User: The target is a carboxymuconolactone decarboxylase family protein.

Target: MTRIPVPEDGELDERTRDFISKLPDLNMVRMLARTGIAPEIYQSVSAIFNDDWFPALDREIMLFRTAHANNSPYEIGFHRAVYTFPEGLVDAILSDRLEQLDPWHRRLCEMCDEMAQKTELSPASVKELVDHYGGYNQATRAIFVMSWFNWLSRFADSTGVPLETAEQLAGVQSPTD

Starting minibinder: MEELIRPRYVFFFRGYFPSSSIKITKDGMTVKELKELVKEKKPKAKKAYYFDDEGDLEVIELD

Here is the predicted structure of the unmutated complex.
């Protein structure tokens, strides 16, 4: 049951309607539109998920593991429907068979669990991020990404965003190979 | 007359948030030049997005 209904256009101001009309027609996009600051949200994140800013595979692993740790049916269901992954990777992340991952990706998953469950990373985990990513700035980006994915799961779970239909998902642009 | 745009990032969607972006460091370009850059860097992309100087979202349709 949806806790907060996906908004209809009549519930949104003109700026918000114009903005989301240019984006994929997805339930999460419309739910974010209820905040009245969707353009600002999208503008702030457009630079953050640049491939040069933080490794894309690490980010995607953290996305799925954080969704798993928060037991988010929307985040798990949505991203499982739209992502193309190396064979077996998503199943390993979602089934706690982390030994199938390379050692660093396993540690990232454990850190995602730690942040979701304990609401912070231990000093030891932070040191590992600093050592692996090569500095305080890079580790801070990793922590930002983990925190951001917690935000997404908790937002989706608390609002009750319904999963998109197959028709809605068919319109989503495929990522590059 | 060619209108110059100055995007800082051009981004692409796989879901409800951007999944990747290209940082633009050139000071000014035409929409045609941006399309050519996108087709080179992301040949399978159908749409590309950027924020203009006023903060408005613009969509580039790619063939």

Model: Every structure and binding effect here is a model's prediction, presumably reasonable but not measured.

User: Are binder mutations F17H and I22V worth making? Loop residue F17 nestles among target L32, I41, Y42, V45, W148 and L152; I22, on strand 2, grazes target N50.

Model: Not for binding; little change is expected, so the start remains the running best. H17 reaches only target F49 and L152, and V22 has no steady partner. The contacts don't explain why this is tolerated.

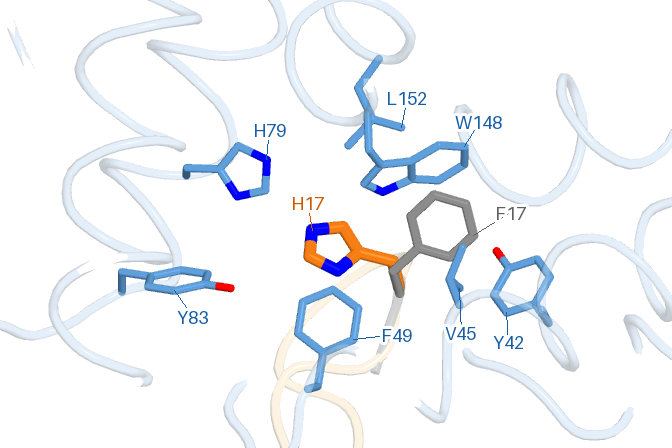
F17H near target Y42, F49 and L152, with the old side chain gray, the new orange and target residues blue. In every panel, a dashed line is a polar contact in that particular model; the discussion ignores those that don't recur across predictions.

User: True or false: F11R, F12L, R14E and P18K weaken predicted binding. On strand 1, F11 touches target S46 and F12 grazes Q173. In the loop, R14 salt-bridges target E60 and contacts V82, Y83 and P175, while P18 touches Y42.

Model: True, predicted binding is far weaker, with no reliable pose. Reversing the charge beside target E60 may contribute.

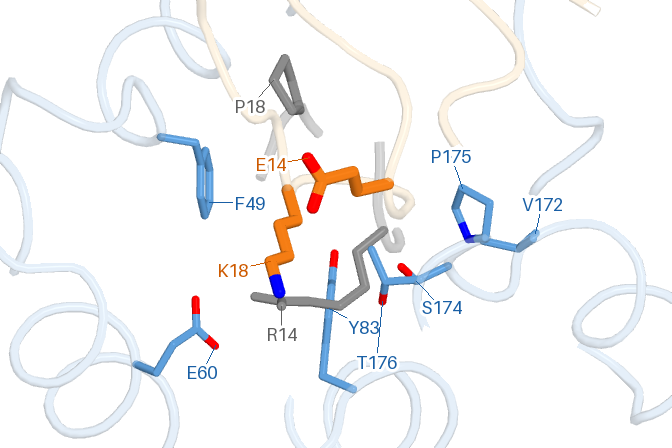
R14E and P18K near target F49, E60 and Y83.

User: True or false: F12N and G55A would cost predicted binding. F12 skims target Q173, and G55, on strand 4, skims Q43.

Model: False; modelled binding holds about level, and neither is kept. N12 has no steady contact and A55 still skims target Q43, so both positions seem peripheral.

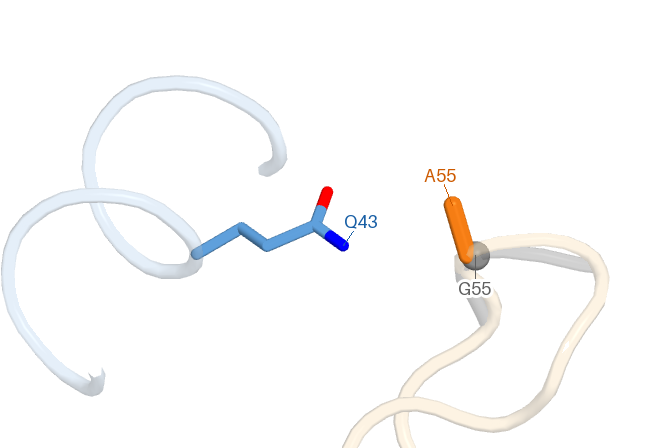
G55A beside target Q43.

User: Are S20H and V38A worth it? S20, on strand 2, brushes target F49; helix residue V38 has no steady target contact.

Model: Probably, yes. A gain is predicted, and this becomes the running best. H20 still only brushes target F49 and A38 gains no partner, leaving the improvement unexplained.

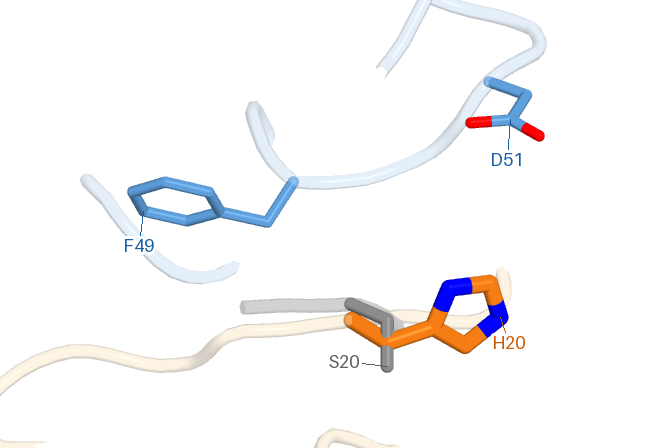
S20H near target F49 and D51.

User: True or false: R14F and H20A make a weaker binder in the model. R14 pairs with target E60 and touches V82 and Y83; H20 brushes F49.

Model: True, it is predicted to weaken. F14 lies against target Q173, S174 and P175 instead, which may not repay losing the salt bridge and histidine in this combination.

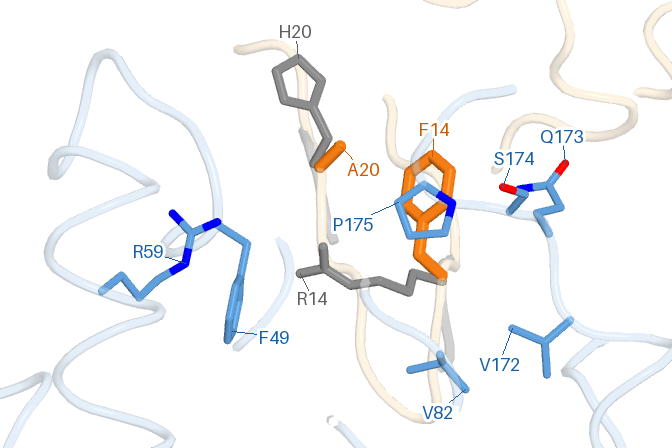
R14F and H20A with target F49, Q173, S174 and P175.

User: True or false: Y9F, F13W, A45G and L57R would cost modelled binding. Y9, on strand 1, touches target A47; loop residue F13 meets L23, P24 and Y42; loop residue A45 has no steady partner. L57, on strand 4, rests against target F19, K22 and L23.

Model: True, a large loss is predicted, and the pose is uncertain. Arginine may suit that largely greasy patch poorly, but no mutation is isolated.

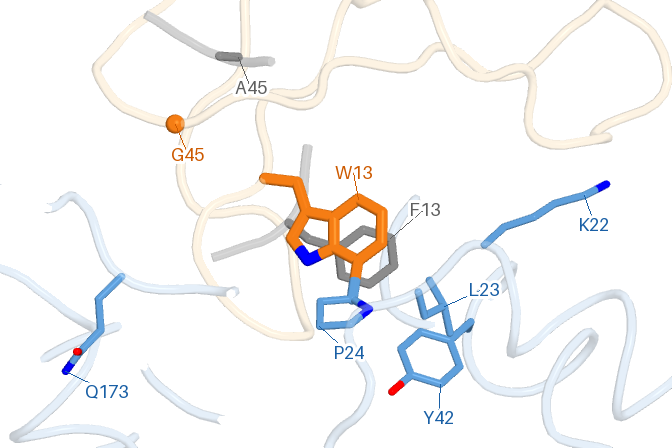
F13W and A45G with target L23, P24, Y42 and Q173.

User: Is R14F with F17L worthwhile? R14 bridges to target E60, and F17 fills the pocket around target L32, Y42, W148 and L152.

Model: Not for binding; no real change is expected, and neither is kept. F14 again meets target Q173 through P175, while L17 retains Y42, W148 and L152. Leucine seems adequate for this nonpolar pocket.

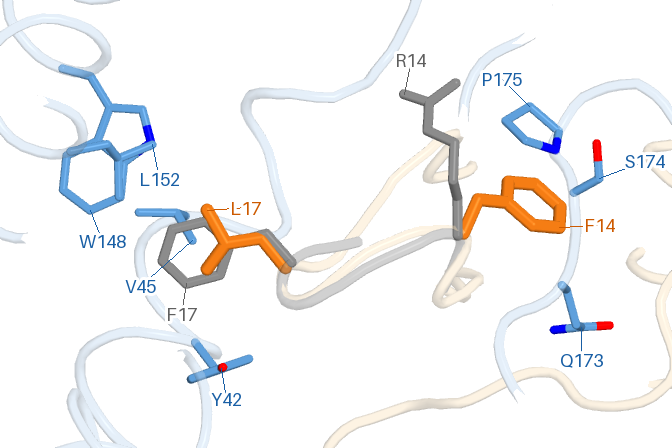
F17L and R14F with target Y42, W148, L152 and P175.

User: True or false: Y16L, F17L, A45L and F51Y weaken computed binding. Loop residue Y16 touches target M28, Y74 and F78 and hydrogen-bonds to E75 and H79. F17 occupies its pocket, A45 lacks a partner, and F51, on strand 3, meets target F19, Y42 and Q43.

Model: True, computed binding is much weaker. L16 loses target Y74, E75 and H79, L17 touches just F49 and L152, and L45 finds nothing. Y51 adds hydrogen bonds to the target backbone at P39 and Q43. Losing Y16's ring and hydroxyl is a plausible cause.

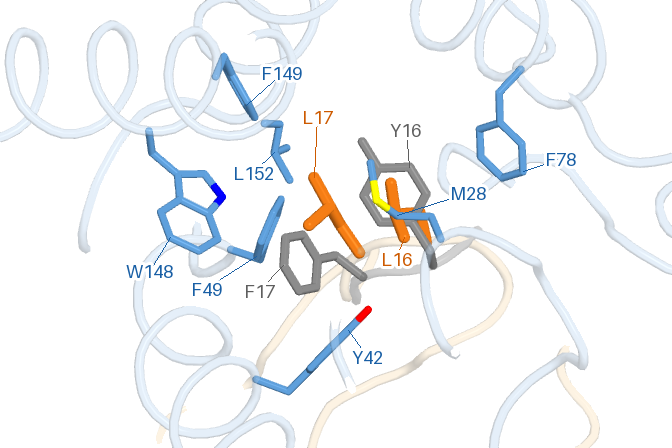
Y16L and F17L with target M28, F49, F78 and L152.

User: True or false: F13L, R14F, F17L and H20A would sacrifice predicted binding. F13 touches target L23, P24 and Y42, R14 pairs with E60, F17 fills the pocket, and H20 brushes F49.

Model: False; it gains predicted binding and becomes the running best. The backbones of L13 and binder K46 hydrogen-bond to target Q173. F14 covers target Q173 through P175, L17 meets L32, Y42 and L152, and A20 brushes F49. A closer hold on the target's tail may explain it, though no single mutation can take credit.

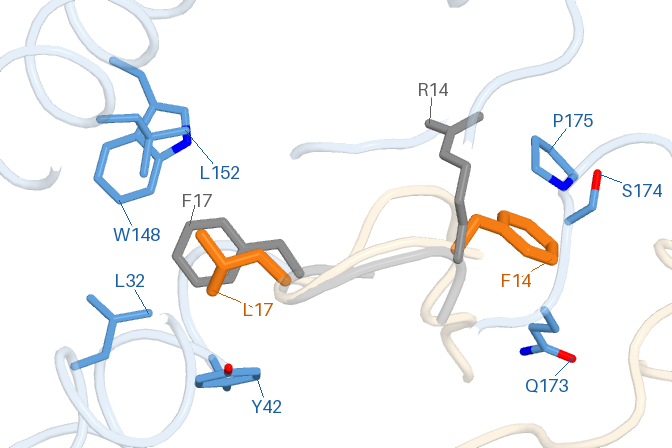
F17L and R14F with target L32, Y42, L152 and Q173.

User: Are Y9F and P18Y worth a step? Y9 touches target A47; P18 now sits against Y42, V45 and S46.

Model: Probably not; binding is predicted to fall sharply. F9 touches target S46 and A47, while Y18 switches to F49, E60, L63 and F149. The loop may need proline's compact, rigid ring.

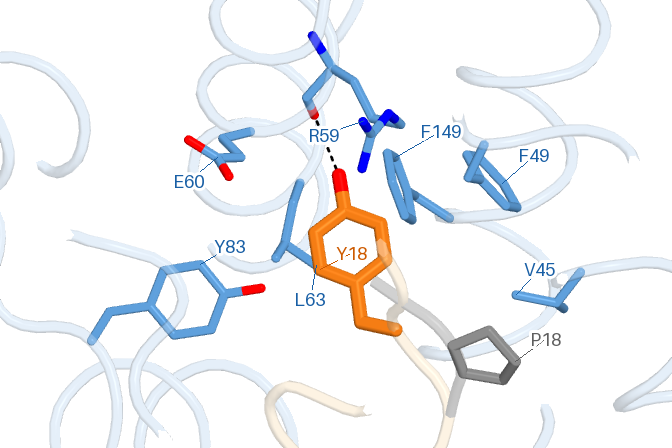
P18Y among target F49, E60, L63 and F149.

User: True or false: S19R and L57F weaken modelled binding. S19, on strand 2, hydrogen-bonds through its backbone to target R59; L57 contacts F19, K22 and L23.

Model: False; predicted binding barely shifts, and the running best stands. R19 adds a salt bridge to target E60 and a hydrogen bond to H79, while F57 keeps leucine's partners. Binder L13 and K47 lose their bonds to target Q173, perhaps offsetting the additions.

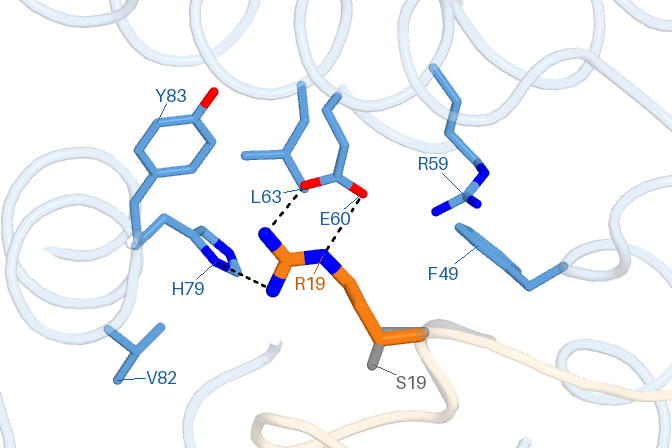
S19R with target R59, E60 and H79.

User: True or false: A20S, A45N, F51Y and L57I would cost computed binding. A20 and A45 graze target F49 and Q173, respectively. F51 meets target F19, Y42 and Q43, and L57 meets F19, K22 and L23.

Model: True, a loss is predicted. S20 and N45 make only glancing contact, Y51 bonds to the target backbone again, and I57 loses target L23. Binder L13, K46 and K47 lose their backbone bonds to target Q173, possibly loosening the tail.

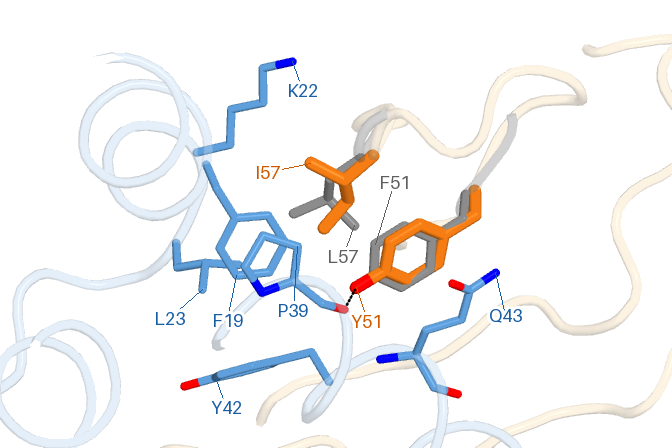
F51Y and L57I with target F19, L23, P39 and Q43.

User: Would Y9K and K46I be worth it? Y9 touches target A47, and loop residue K46 bonds through its backbone to Q173.

Model: Probably not; a steep fall is predicted. The pose shifts, with K9 hydrogen-bonding to target N50 and salt-bridging D52, and I46 touching V172. Binder L13 and F14 lose target Q173, suggesting that the new contacts come at the expense of the existing fit.

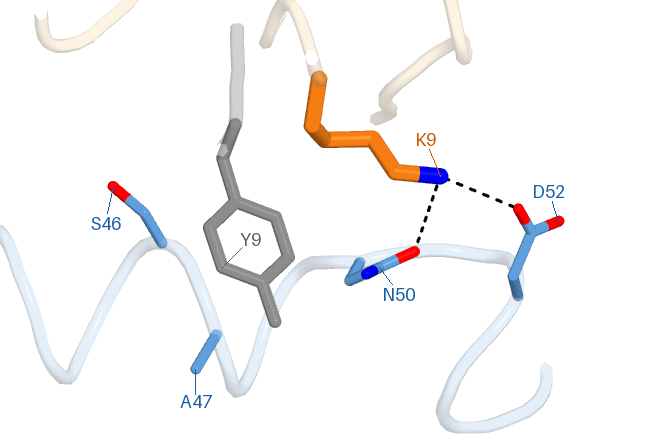
Y9K with target A47, N50 and D52.

User: True or false: Y9R and P18K weaken predicted binding. Y9 rests on target A47, and P18 on Y42, V45 and S46.

Model: True, it is predicted to be far weaker. R9 keeps target A47, but K18 leaves proline's partners to pair with E60. That salt bridge apparently cannot replace what tyrosine and proline provide.

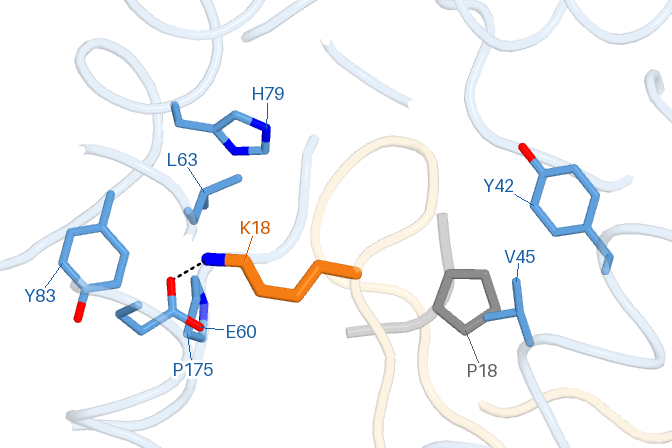
P18K with target Y42, V45 and E60.

User: True or false: P18L, S21L, K44H and Y49P would cost modelled binding. P18 touches target Y42, V45 and S46; S21, on strand 2, hydrogen-bonds to S46, F49 and N50. Loop residue K44 contacts target T176 and D177, and Y49, on strand 3, touches L23.

Model: True, the predicted loss is large, and no dependable pose emerges. Leucine lacks serine's hydroxyl and proline can disrupt a strand, so several causes are possible.

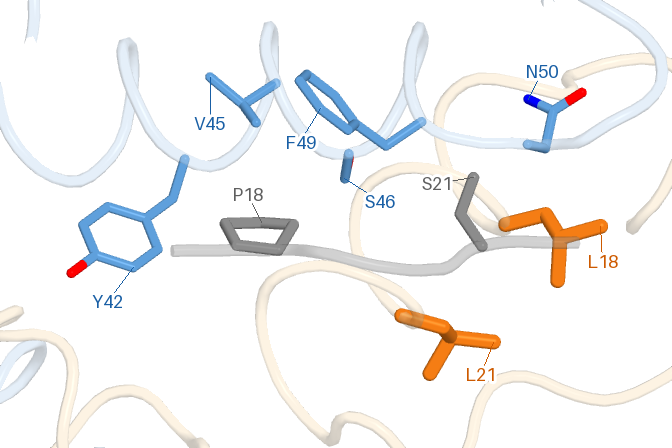
P18L and S21L laid onto the running best's pose, near target Y42, S46, F49 and N50.

User: Are Y9K and Y16N worth making? Y9 touches target A47; Y16 lies among M28, Y74, F78 and H79 and hydrogen-bonds to E75.

Model: Probably not; binding is predicted to drop greatly. K9 keeps target A47, while N16 hydrogen-bonds to Y74 but loses E75 and H79. Like leucine, asparagine may be too short for this site.

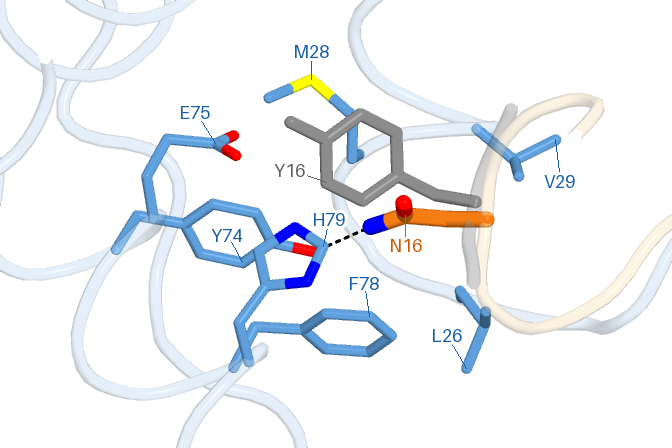
Y16N with target M28, Y74, E75, F78 and H79.

User: Which design comes out best, and what does this target want?

Model: The best carries F13L, R14F, F17L, S20A and V38A, and is predicted to bind far better than the start: MEELIRPRYVFFLFGYLPSASIKITKDGMTVKELKELAKEKKPKAKKAYYFDDEGDLEVIELD

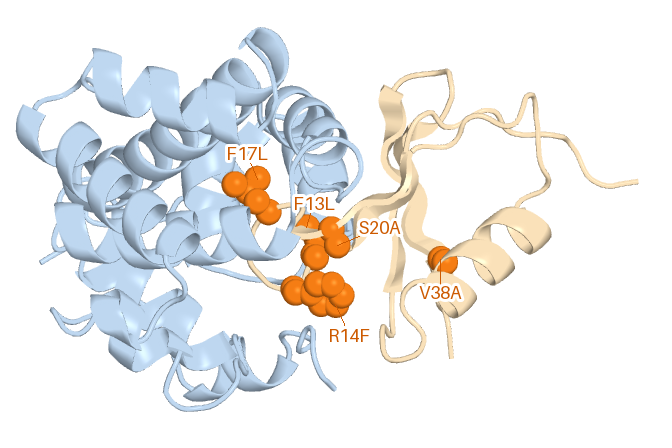
The final complex, with the target pale blue, the binder pale orange and the mutated side chains as orange spheres.

The predictions favor a binder loop with tyrosine at 16, reaching target E75, and compact proline at 18, against Y42, V45 and S46. Position 17 is more forgiving, with leucine or phenylalanine suiting its greasy pocket. Binder L13 and F14 work in combination with L17 and A20, joining the backbones of K46 and K47 in holding target Q173.

Around that loop, they favor keeping binder Y9, small polar S21, and nonpolar side chains at 51 and 57 against target F19. Avoid replacing binder Y9, Y16 or P18: every such variant fares far worse in prediction, though always alongside other mutations. Avoid, too, trading existing contacts for new salt bridges, which bring no predicted gain in these steps.